Editing a minibinder against a Streptomyces thioesterase

The target is a thioesterase from Streptomyces, possibly one domain of it: MNTGTPTSPATPGTLTYGVLVPVDVYFDDLDSFGMLHNSHYGVLAERAWVTYWQKREIPFSKDWVMLDDGFNVAKELRIVYETPIDRPGAYGVHFWVDRLGRTSMTYGFRVCAPDGSGTYAQGIRTVIRLDRTTLRPAEWSEPARALSTSLLRPEQ

The starting binder has 77 residues: MTRRERLDEGHYVEGIARDDGALFTLRDNDGIERREHWLDYDDDDDDFFAADLSDDAKFDYYSRIALRAFRYWLEDQ

Here is the predicted structure of the unmutated complex.
């Protein structure tokens, strides 16, 4: 059983686990109340995940179409909305991996200020890697497993 | 089974195999633990399993995963 409670949230300028990925919020992302549309927080988390993996050249080597890890589907997305984002600008996504299975992965995320302070929203996303031909679950590649392992939140 | 491998000029990795997984520890040259990974052999999200792997092959596989994971982690420090 995972104890479930992070050892600490990020403090300004310091993370104890995971990574902080910059993201942007544009005026068009705001709803009629001037607040970030609830559905967009999940988009920010997905962009952060993809951006970080691309930076590590997984799975976006020169042969993106040939990389199997990019073919995955969402099983679960859960978000708790803490404080509305009510203006465009630079923000951050703090993300980590909560659990890595043979064919699945659950990562956690926290939408925050660019320096990692505060929390606008937080949650988890679970994905299942699929074989593109059979559409059955398939194992993550060794590079993807290693990158996900490097982001596992320490148990304490 | 145990294994020690040099990761880079400043770090090495110690691996210890168990029945249901393996523990990998990243240490600096002074022997101070920098990070630890328990890699569980259990399949916790489906019946998908590589039935042909021996215990030695499993340990070799997860050793490769752990070494690469520690390299990624060090790059973020």
């Amino acid at each position: 059983m995972n104890t479930g409670t992070p050892t600490s949230p990020a403090t300004p300028g310091t993370l104890t686990y995971g990574v902080l990925v910059p993201v942007d919020v544009y005026f068009d992302d705001l709803d009629s109340f001037g607040m970030l549309h609830n559905s967009h927080y999940g988009v920010l988390a997905e962009r952060a995940w993809v951006t970080y993996w691309q930076k590590r050249e997984i799975p976006f080597s020169k042969d993106w179409v040939m990389l199997d890890d990019g073919f995955n589907v969402a099983k679960e997305l859960r978000i708790v909305y803490e404080t509305p984002i009510d203006r465009p600008g630079a923000y951050g996504v703090h993300f980590w991996v909560d659990r890595l299975g043979r064919t699945s992965m659950t990562y956690g995320f926290r939408v925050c200020a660019p320096d990692g302070s505060g929390t606008y929203a937080q949650g988890i996303r679970t994905v299942i890697r699929l074989d593109r031909t059979t559409l059955r679950p398939a194992e993550w590649s060794e590079p993807a497993r290693a990158l996900s392992t490097s982001l596992l939140r320490p148990e304490q | 089974m145990t294994r020690r491998e040099r990761l880079d000029e400043g770090h090495y990795v110690e691996g210890i195999a168990r029945d249901d997984g393996a523990l990998f520890t990243l240490r600096d040259n002074d022997g101070i633990e920098r990070r630890e990974h328990w890699l569980d052999y259990d399949d916790d999200d489906d019946d998908f399993f590589a039935a042909d792997l021996s215990d030695d092959a499993k340990f070799d596989y997860y050793s490769r995963i752990a070494l690469r994971a520690f390299r990624y982690w060090l790059e973020d420090q």

The binder's helix lies along a target helix running through E142, A146 and S150, and its far end reaches target Y52 and R56. A binder strand meets the target around T149 and L152, while an acidic binder loop faces the target's positively charged R99 and R102. All structures and binding changes here are computed predictions, not measurements.

Each variant adds its edits to the working design, meaning the best design so far. Edits always refer to binder residues.

What do H37I, D45Y and Y72M do? The modelled interaction gets weaker. I37 in the strand and M72 in the helix keep their predecessors' contacts. In the loop, however, Y45 gives up the aspartate's salt bridge to target R99 and its hydrogen bonding to target S104, and neighbouring D44 loses its salt bridge too. The loop is the likeliest source of the loss.

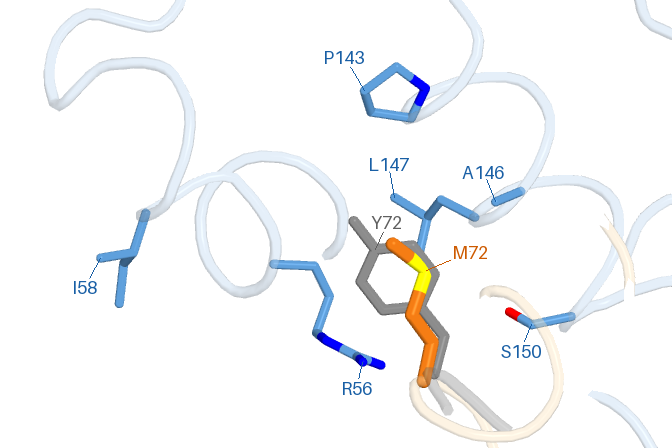
Y72M, with the old side chain gray, the new one orange, and target residues including R56, A146 and L147 blue. Each close-up shows one of several predicted models, with close polar atoms joined by dashes; a bond that most other predictions lack is treated as absent in the text.

How do D43P, F48L and A69G fare? This variant is predicted to bind far worse, and it cannot be placed reliably on the target. Beforehand, loop residues D43 and F48 touch target R102, the latter only faintly, and helix residue A69 nestles against target A146, T149 and S150. Glycine removes that methyl group and tends to loosen helices, which may contribute.

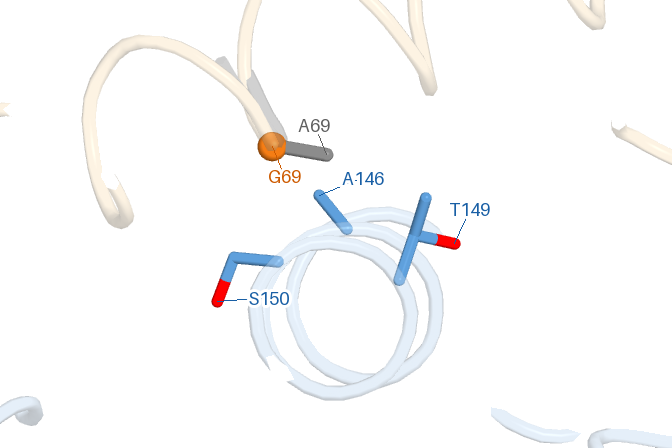
A69G beside target A146, T149 and S150.

What about D20E, D55A and Y62N? Together they are predicted to impair binding severely, leaving the binder's position uncertain. Loop residue D20 and helix residue D55 have no lasting target contact, and Y62 in the helix only grazes target R145, so the contacts do not explain the result.

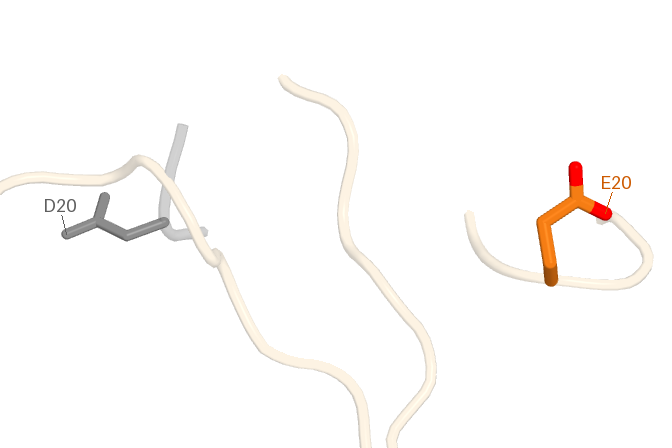
D20E, overlaid on the earlier design's pose, with no target residue near enough to draw.

What follows from R35Q, D44M and R64Y? The variant underperforms badly in silico, with no dependable bound arrangement. In the working design, strand residue R35 hydrogen-bonds to the backbone of target S150 and L152, while D44 and R64 form salt bridges with target R99 and E142, respectively. Neutralizing all three side chains plausibly weakens strand, loop and helix contacts at once.

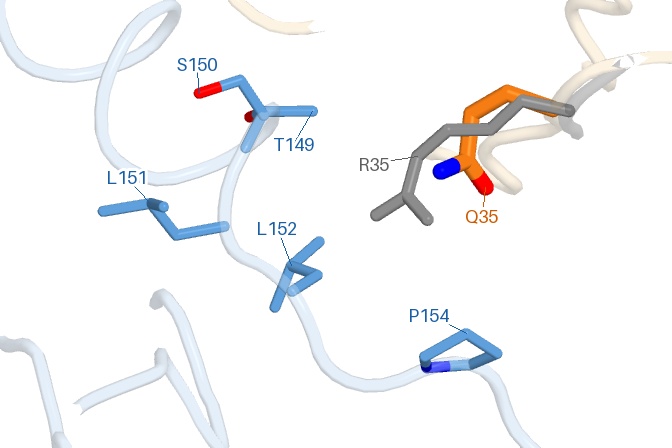
R35Q, overlaid on the earlier design's pose, near target S150, L151 and L152.

Do L39M, Y72F and E75D change things? They are predicted to diminish binding. Strand position 39 still just brushes target T149, and F72 keeps the tyrosine's contacts. At the helix end, D75 loses the glutamate's salt bridge to target R56, suggesting that the same charge on a shorter side chain falls short. D45 also loses a hydrogen bond to the target backbone.

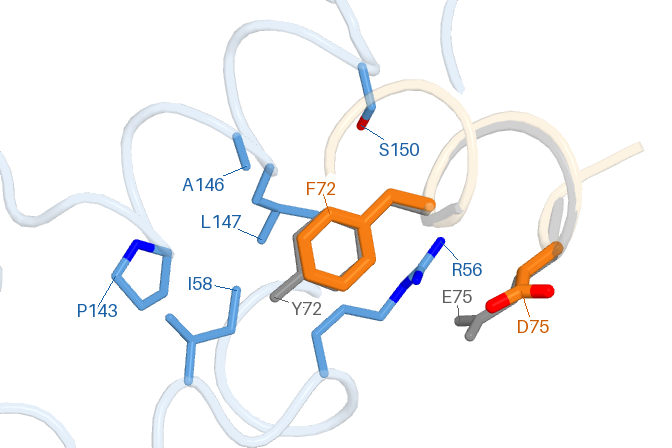
Y72F and E75D with target R56, A146 and L147.

Where do D45H, F49V and A50Y lead? This loop variant is predicted to bind worse. H45 rests against target R99 but lacks the aspartate's salt bridge and its bonds to target S104. The smaller V49 loses the phenylalanine's contact with target R102, and position 50 stays unengaged. Either loss could matter.

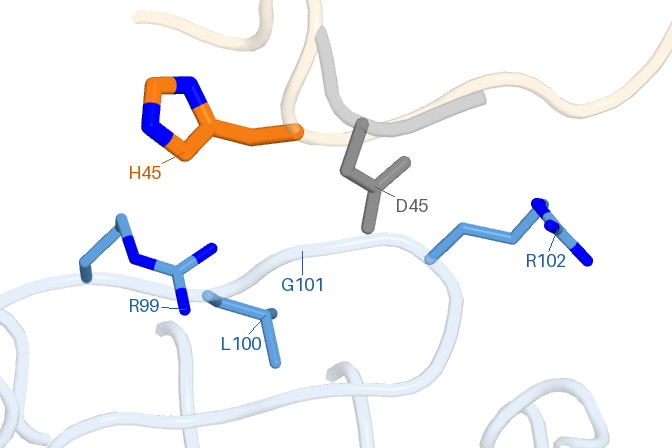
D45H near target R99 and R102, with the old binder overlaid on the new pose.

What happens with D45L, R64M and A69T? The modelled interaction gets much weaker, and no clear placement emerges. Leucine and methionine cannot replace the salt bridges to target R99 and E142. Threonine also brings a branched side chain into the close fit between the helices, where it may crowd target A146.

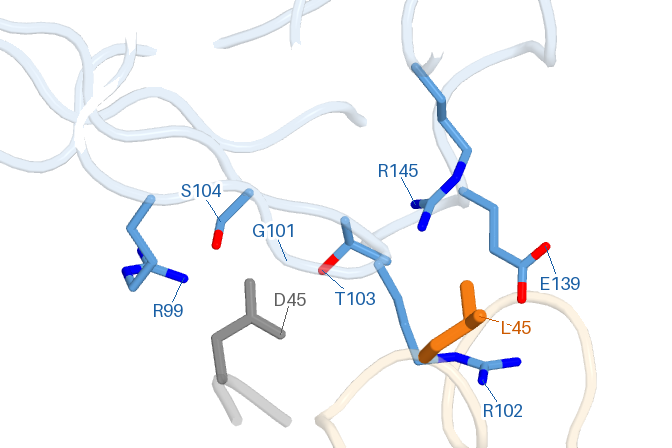
D45L, overlaid on the earlier design's pose, near target R99, R102 and S104.

And D43P, L53T and A57E? These edits are predicted to improve binding, and all three enter the working design. P43 drops the aspartate's contact with target R102, while binder positions 53 (loop) and 57 (helix) make no steady contact before or after. The gains lie elsewhere: F48 now settles against target R102 and R145, and Y61 also leans on R145, although D45 and E75 each give up some contact. Proline may reshape the loop by restricting its backbone, but its effect is not isolated, and D43P also appeared in a much weaker variant.

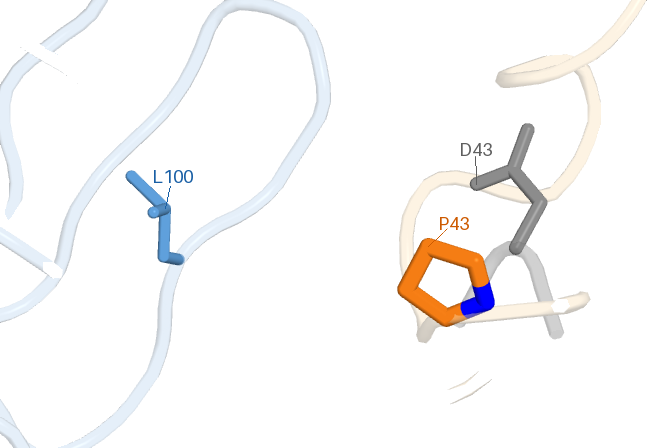
D43P near target L100, with the old binder overlaid on the new pose.

What comes of R35M, R68M and A69M? The variant is predicted to bind far worse and has no trustworthy pose. Methionine cannot reproduce R35's hydrogen bonding to the target backbone. In the helix, it replaces R68, which lies across target P143 and A146, and may be too large for the space A69 occupies.

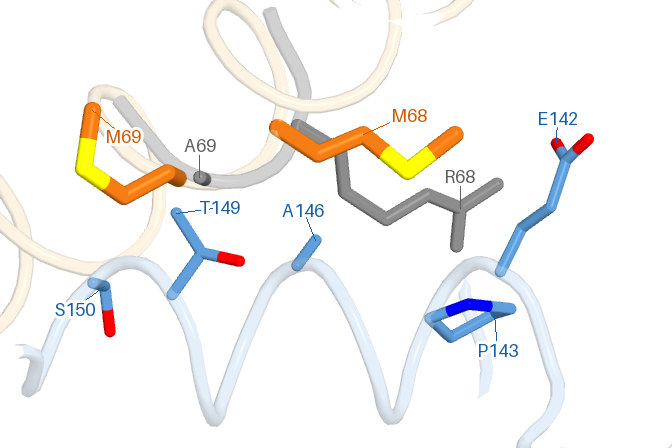
A69M and R68M facing target P143, A146, T149 and S150.

How about H37Y, F48L and A50P? This variant outperforms the working design in silico and takes its place. In the strand, Y37 keeps the histidine's contact with target T149 and also reaches target S150, hydrogen-bonding to its backbone. L48 holds on to target R102 but not R145. P50 makes no steady contact itself, yet the loop's contacts shift: D45 lets go of target G101 and R102, and D46 bonds to the backbone of target R102 and T103. Both tyrosine's longer reach and this rearrangement may help.

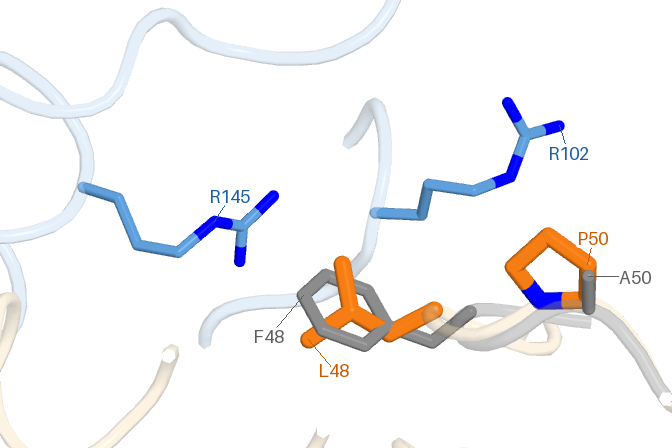
F48L and A50P with target R102 and R145.

What is the effect of E9D, D40E and L67V? They are predicted to diminish binding sharply. These positions, in a loop, the strand and the helix, have no stable target contact in either form. Even so, Y37 and D46 lose their hydrogen bonds to target S150 and R102, respectively, which suggests an indirect effect through the binder's own shape.

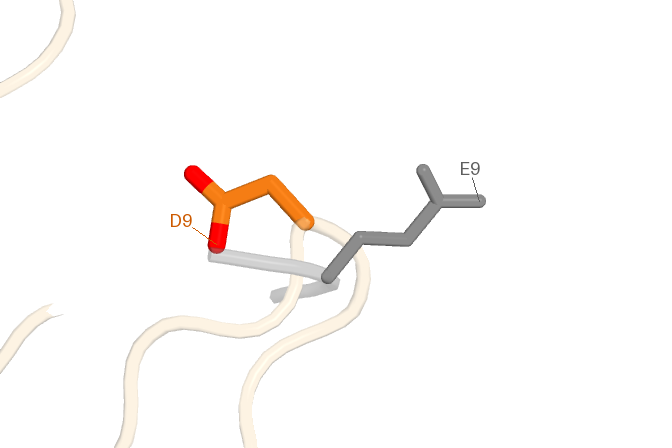
E9D, with no target residue close enough to show.

How does the design respond to R64K, Y72K and W73Y? The modelled interaction becomes far weaker, with no reliable docking. Among these helix edits, K64 keeps the charge that pairs with target E142, and the replaced W73 only skims target S150. Y72K looks the most disruptive, since it removes a ring lying against target R56, A146 and L147 and puts a positive charge near that arginine.

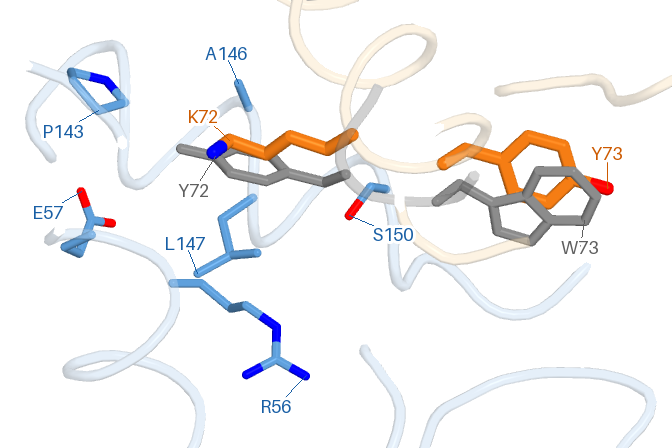
Y72K and W73Y near target R56, L147 and S150.

What do D46E, L48E and E75W bring? The variant underperforms by a wide margin in silico. E46 loses the aspartate's bonds to the backbone of target R102 and T103, and E48 hardly meets R102 despite their opposite charges. W75 touches target R56 and F60 but forfeits the salt bridge. In the loop, fit seems to matter more than added negative charge.

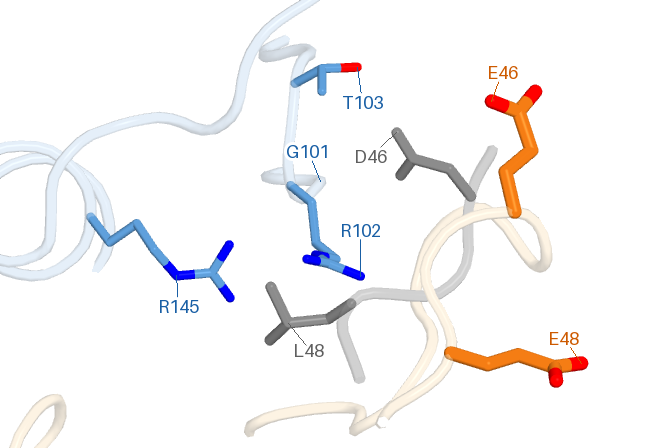
D46E and L48E near target R102, T103 and R145.

What if the edits are Y37R, R68L and A69G? They are predicted to impair binding greatly, and the pose is left unresolved. The strand loses the tyrosine that fits against target T149 and S150, while the helix changes at neighbouring positions over target A146. This variant alone cannot separate those effects.

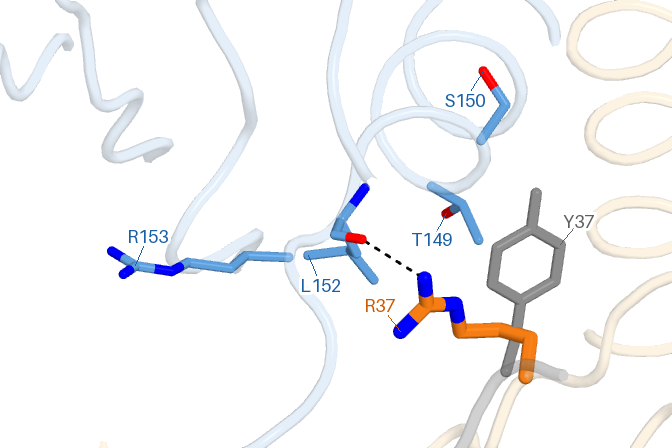
Y37R beside target T149, S150 and L152.

How do R68L and A69G fare alongside D47S? The variant is predicted to bind worse. L68 keeps target A146 but loses P143, G69 retains only a trace of the alanine's packing, and loop position 47 still just grazes target R102. Y37 and Y72 also lose hydrogen bonds. The milder decline suggests that Y37R added to the previous variant's trouble, though D47S differs too.

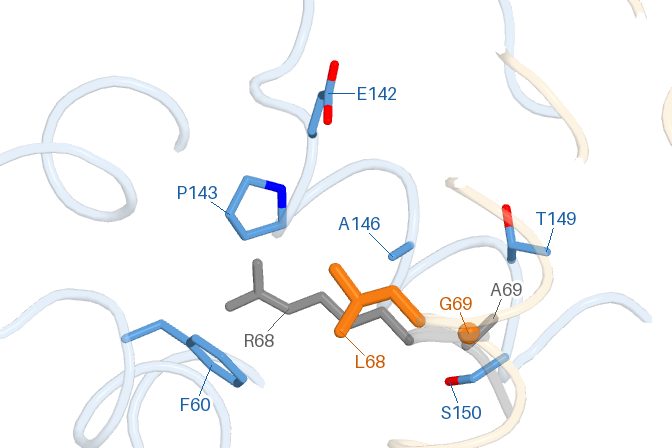
R68L and A69G opposite target P143, A146 and S150.

What results from R35N, Y37H and L48F? The modelled interaction gets weaker. Two edits restore starting residues: F48 spreads across target G101, R102 and R145, while H37 keeps target T149 but loses S150. N35 lacks the arginine's bond to the backbone of target L152. The wider loop contact apparently cannot make up for the strand's losses.

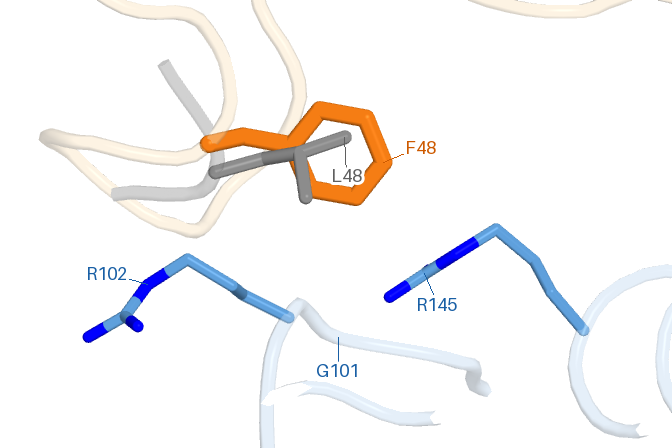
L48F with target G101, R102 and R145.

What about I65R, Y72F and D76W? These helix edits are predicted to diminish binding drastically, and no convincing complex forms. Arginine replaces a compact hydrophobic residue lying against target E142, R145 and A146. F72 lacks the hydroxyl that likely bonds to target E57, and W76 removes the carboxylate linking to target Y52 and R56. Any of these could contribute.

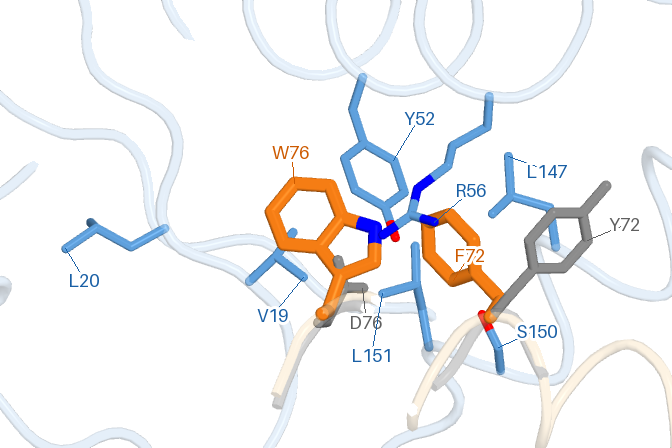
Y72F and D76W, overlaid on the earlier design's pose, near target V19, Y52 and R56.

Where do R35D, Y61F and Y72L take the design? It is predicted to bind much worse, with its placement in doubt. D35 puts a negative charge where arginine donated a hydrogen bond to the target backbone. The helix edits remove tyrosines that hydrogen-bond to target R145 and E57, so lost polar contacts are a plausible shared cause.

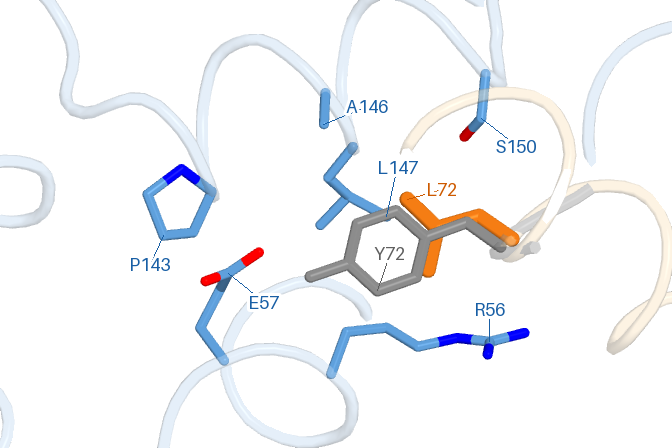
Y72L, overlaid on the earlier design's pose, near target R56, E57 and L147.

What happens with R35H, R68P and D76E? The variant underperforms heavily in silico. E76 preserves the aspartate's contacts with target V19, Y52 and R56, so suspicion falls on the other edits. H35 loses the bond to target L152, and P68 loses target P143. Proline may also distort the helix, which would fit Y61 slipping off target E142 and Y72 losing its bond to target E57.

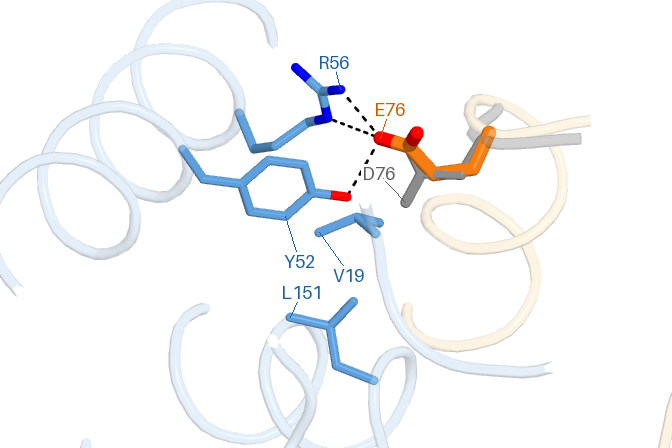
D76E with target V19, Y52, R56 and L151.

The best design overall carries H37Y, D43P, F48L, A50P, L53T and A57E. It is predicted to bind far better than the start, with a confidently modelled interface.

Its sequence is: MTRRERLDEGHYVEGIARDDGALFTLRDNDGIERREYWLDYDPDDDDLFPADTSDDEKFDYYSRIALRAFRYWLEDQ

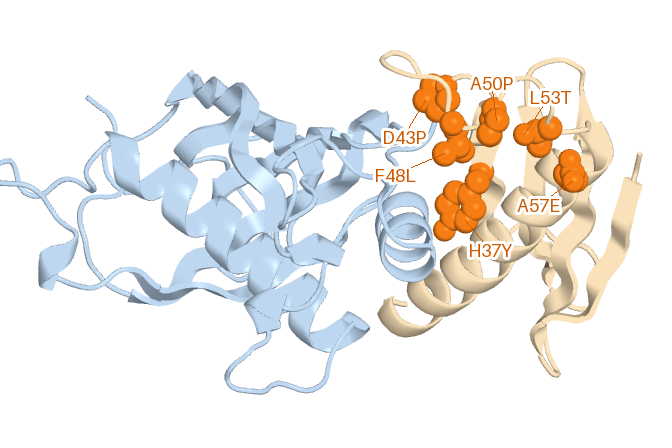
The final complex, with the target pale blue, the binder pale orange and side chains that differ from the start as orange spheres.

Because the edits come in groups, the lessons for single positions are inferences. The predictions favor a binder helix that fits closely around target A146, with hydrophobic I65, the long side chain of R68, a small alanine at 69 and tyrosine at 72. Polar contacts flank this patch. At one end, Y61 hydrogen-bonds to target R145 and R64 pairs with target E142. At the other, acidic E75 and D76 pair with target R56.

On the strand, the predictions favor hydrogen-bond donors long enough to reach the target backbone, namely R35 and Y37. In the loop, they favor D44 beside target R99, a short aspartate at 46 for the backbone of target R102 and T103, and a hydrophobic residue at 48, accompanied by prolines at 43 and 50. Every variant replacing D45 is predicted to bind worse, although that residue has no steady target contact in the final design.

The predictions argue against removing those charges and donors, shrinking or enlarging A69, replacing Y72, or putting proline in the helix. Even conservative edits away from the interface deserve care, since together they can sharply weaken the modelled interaction.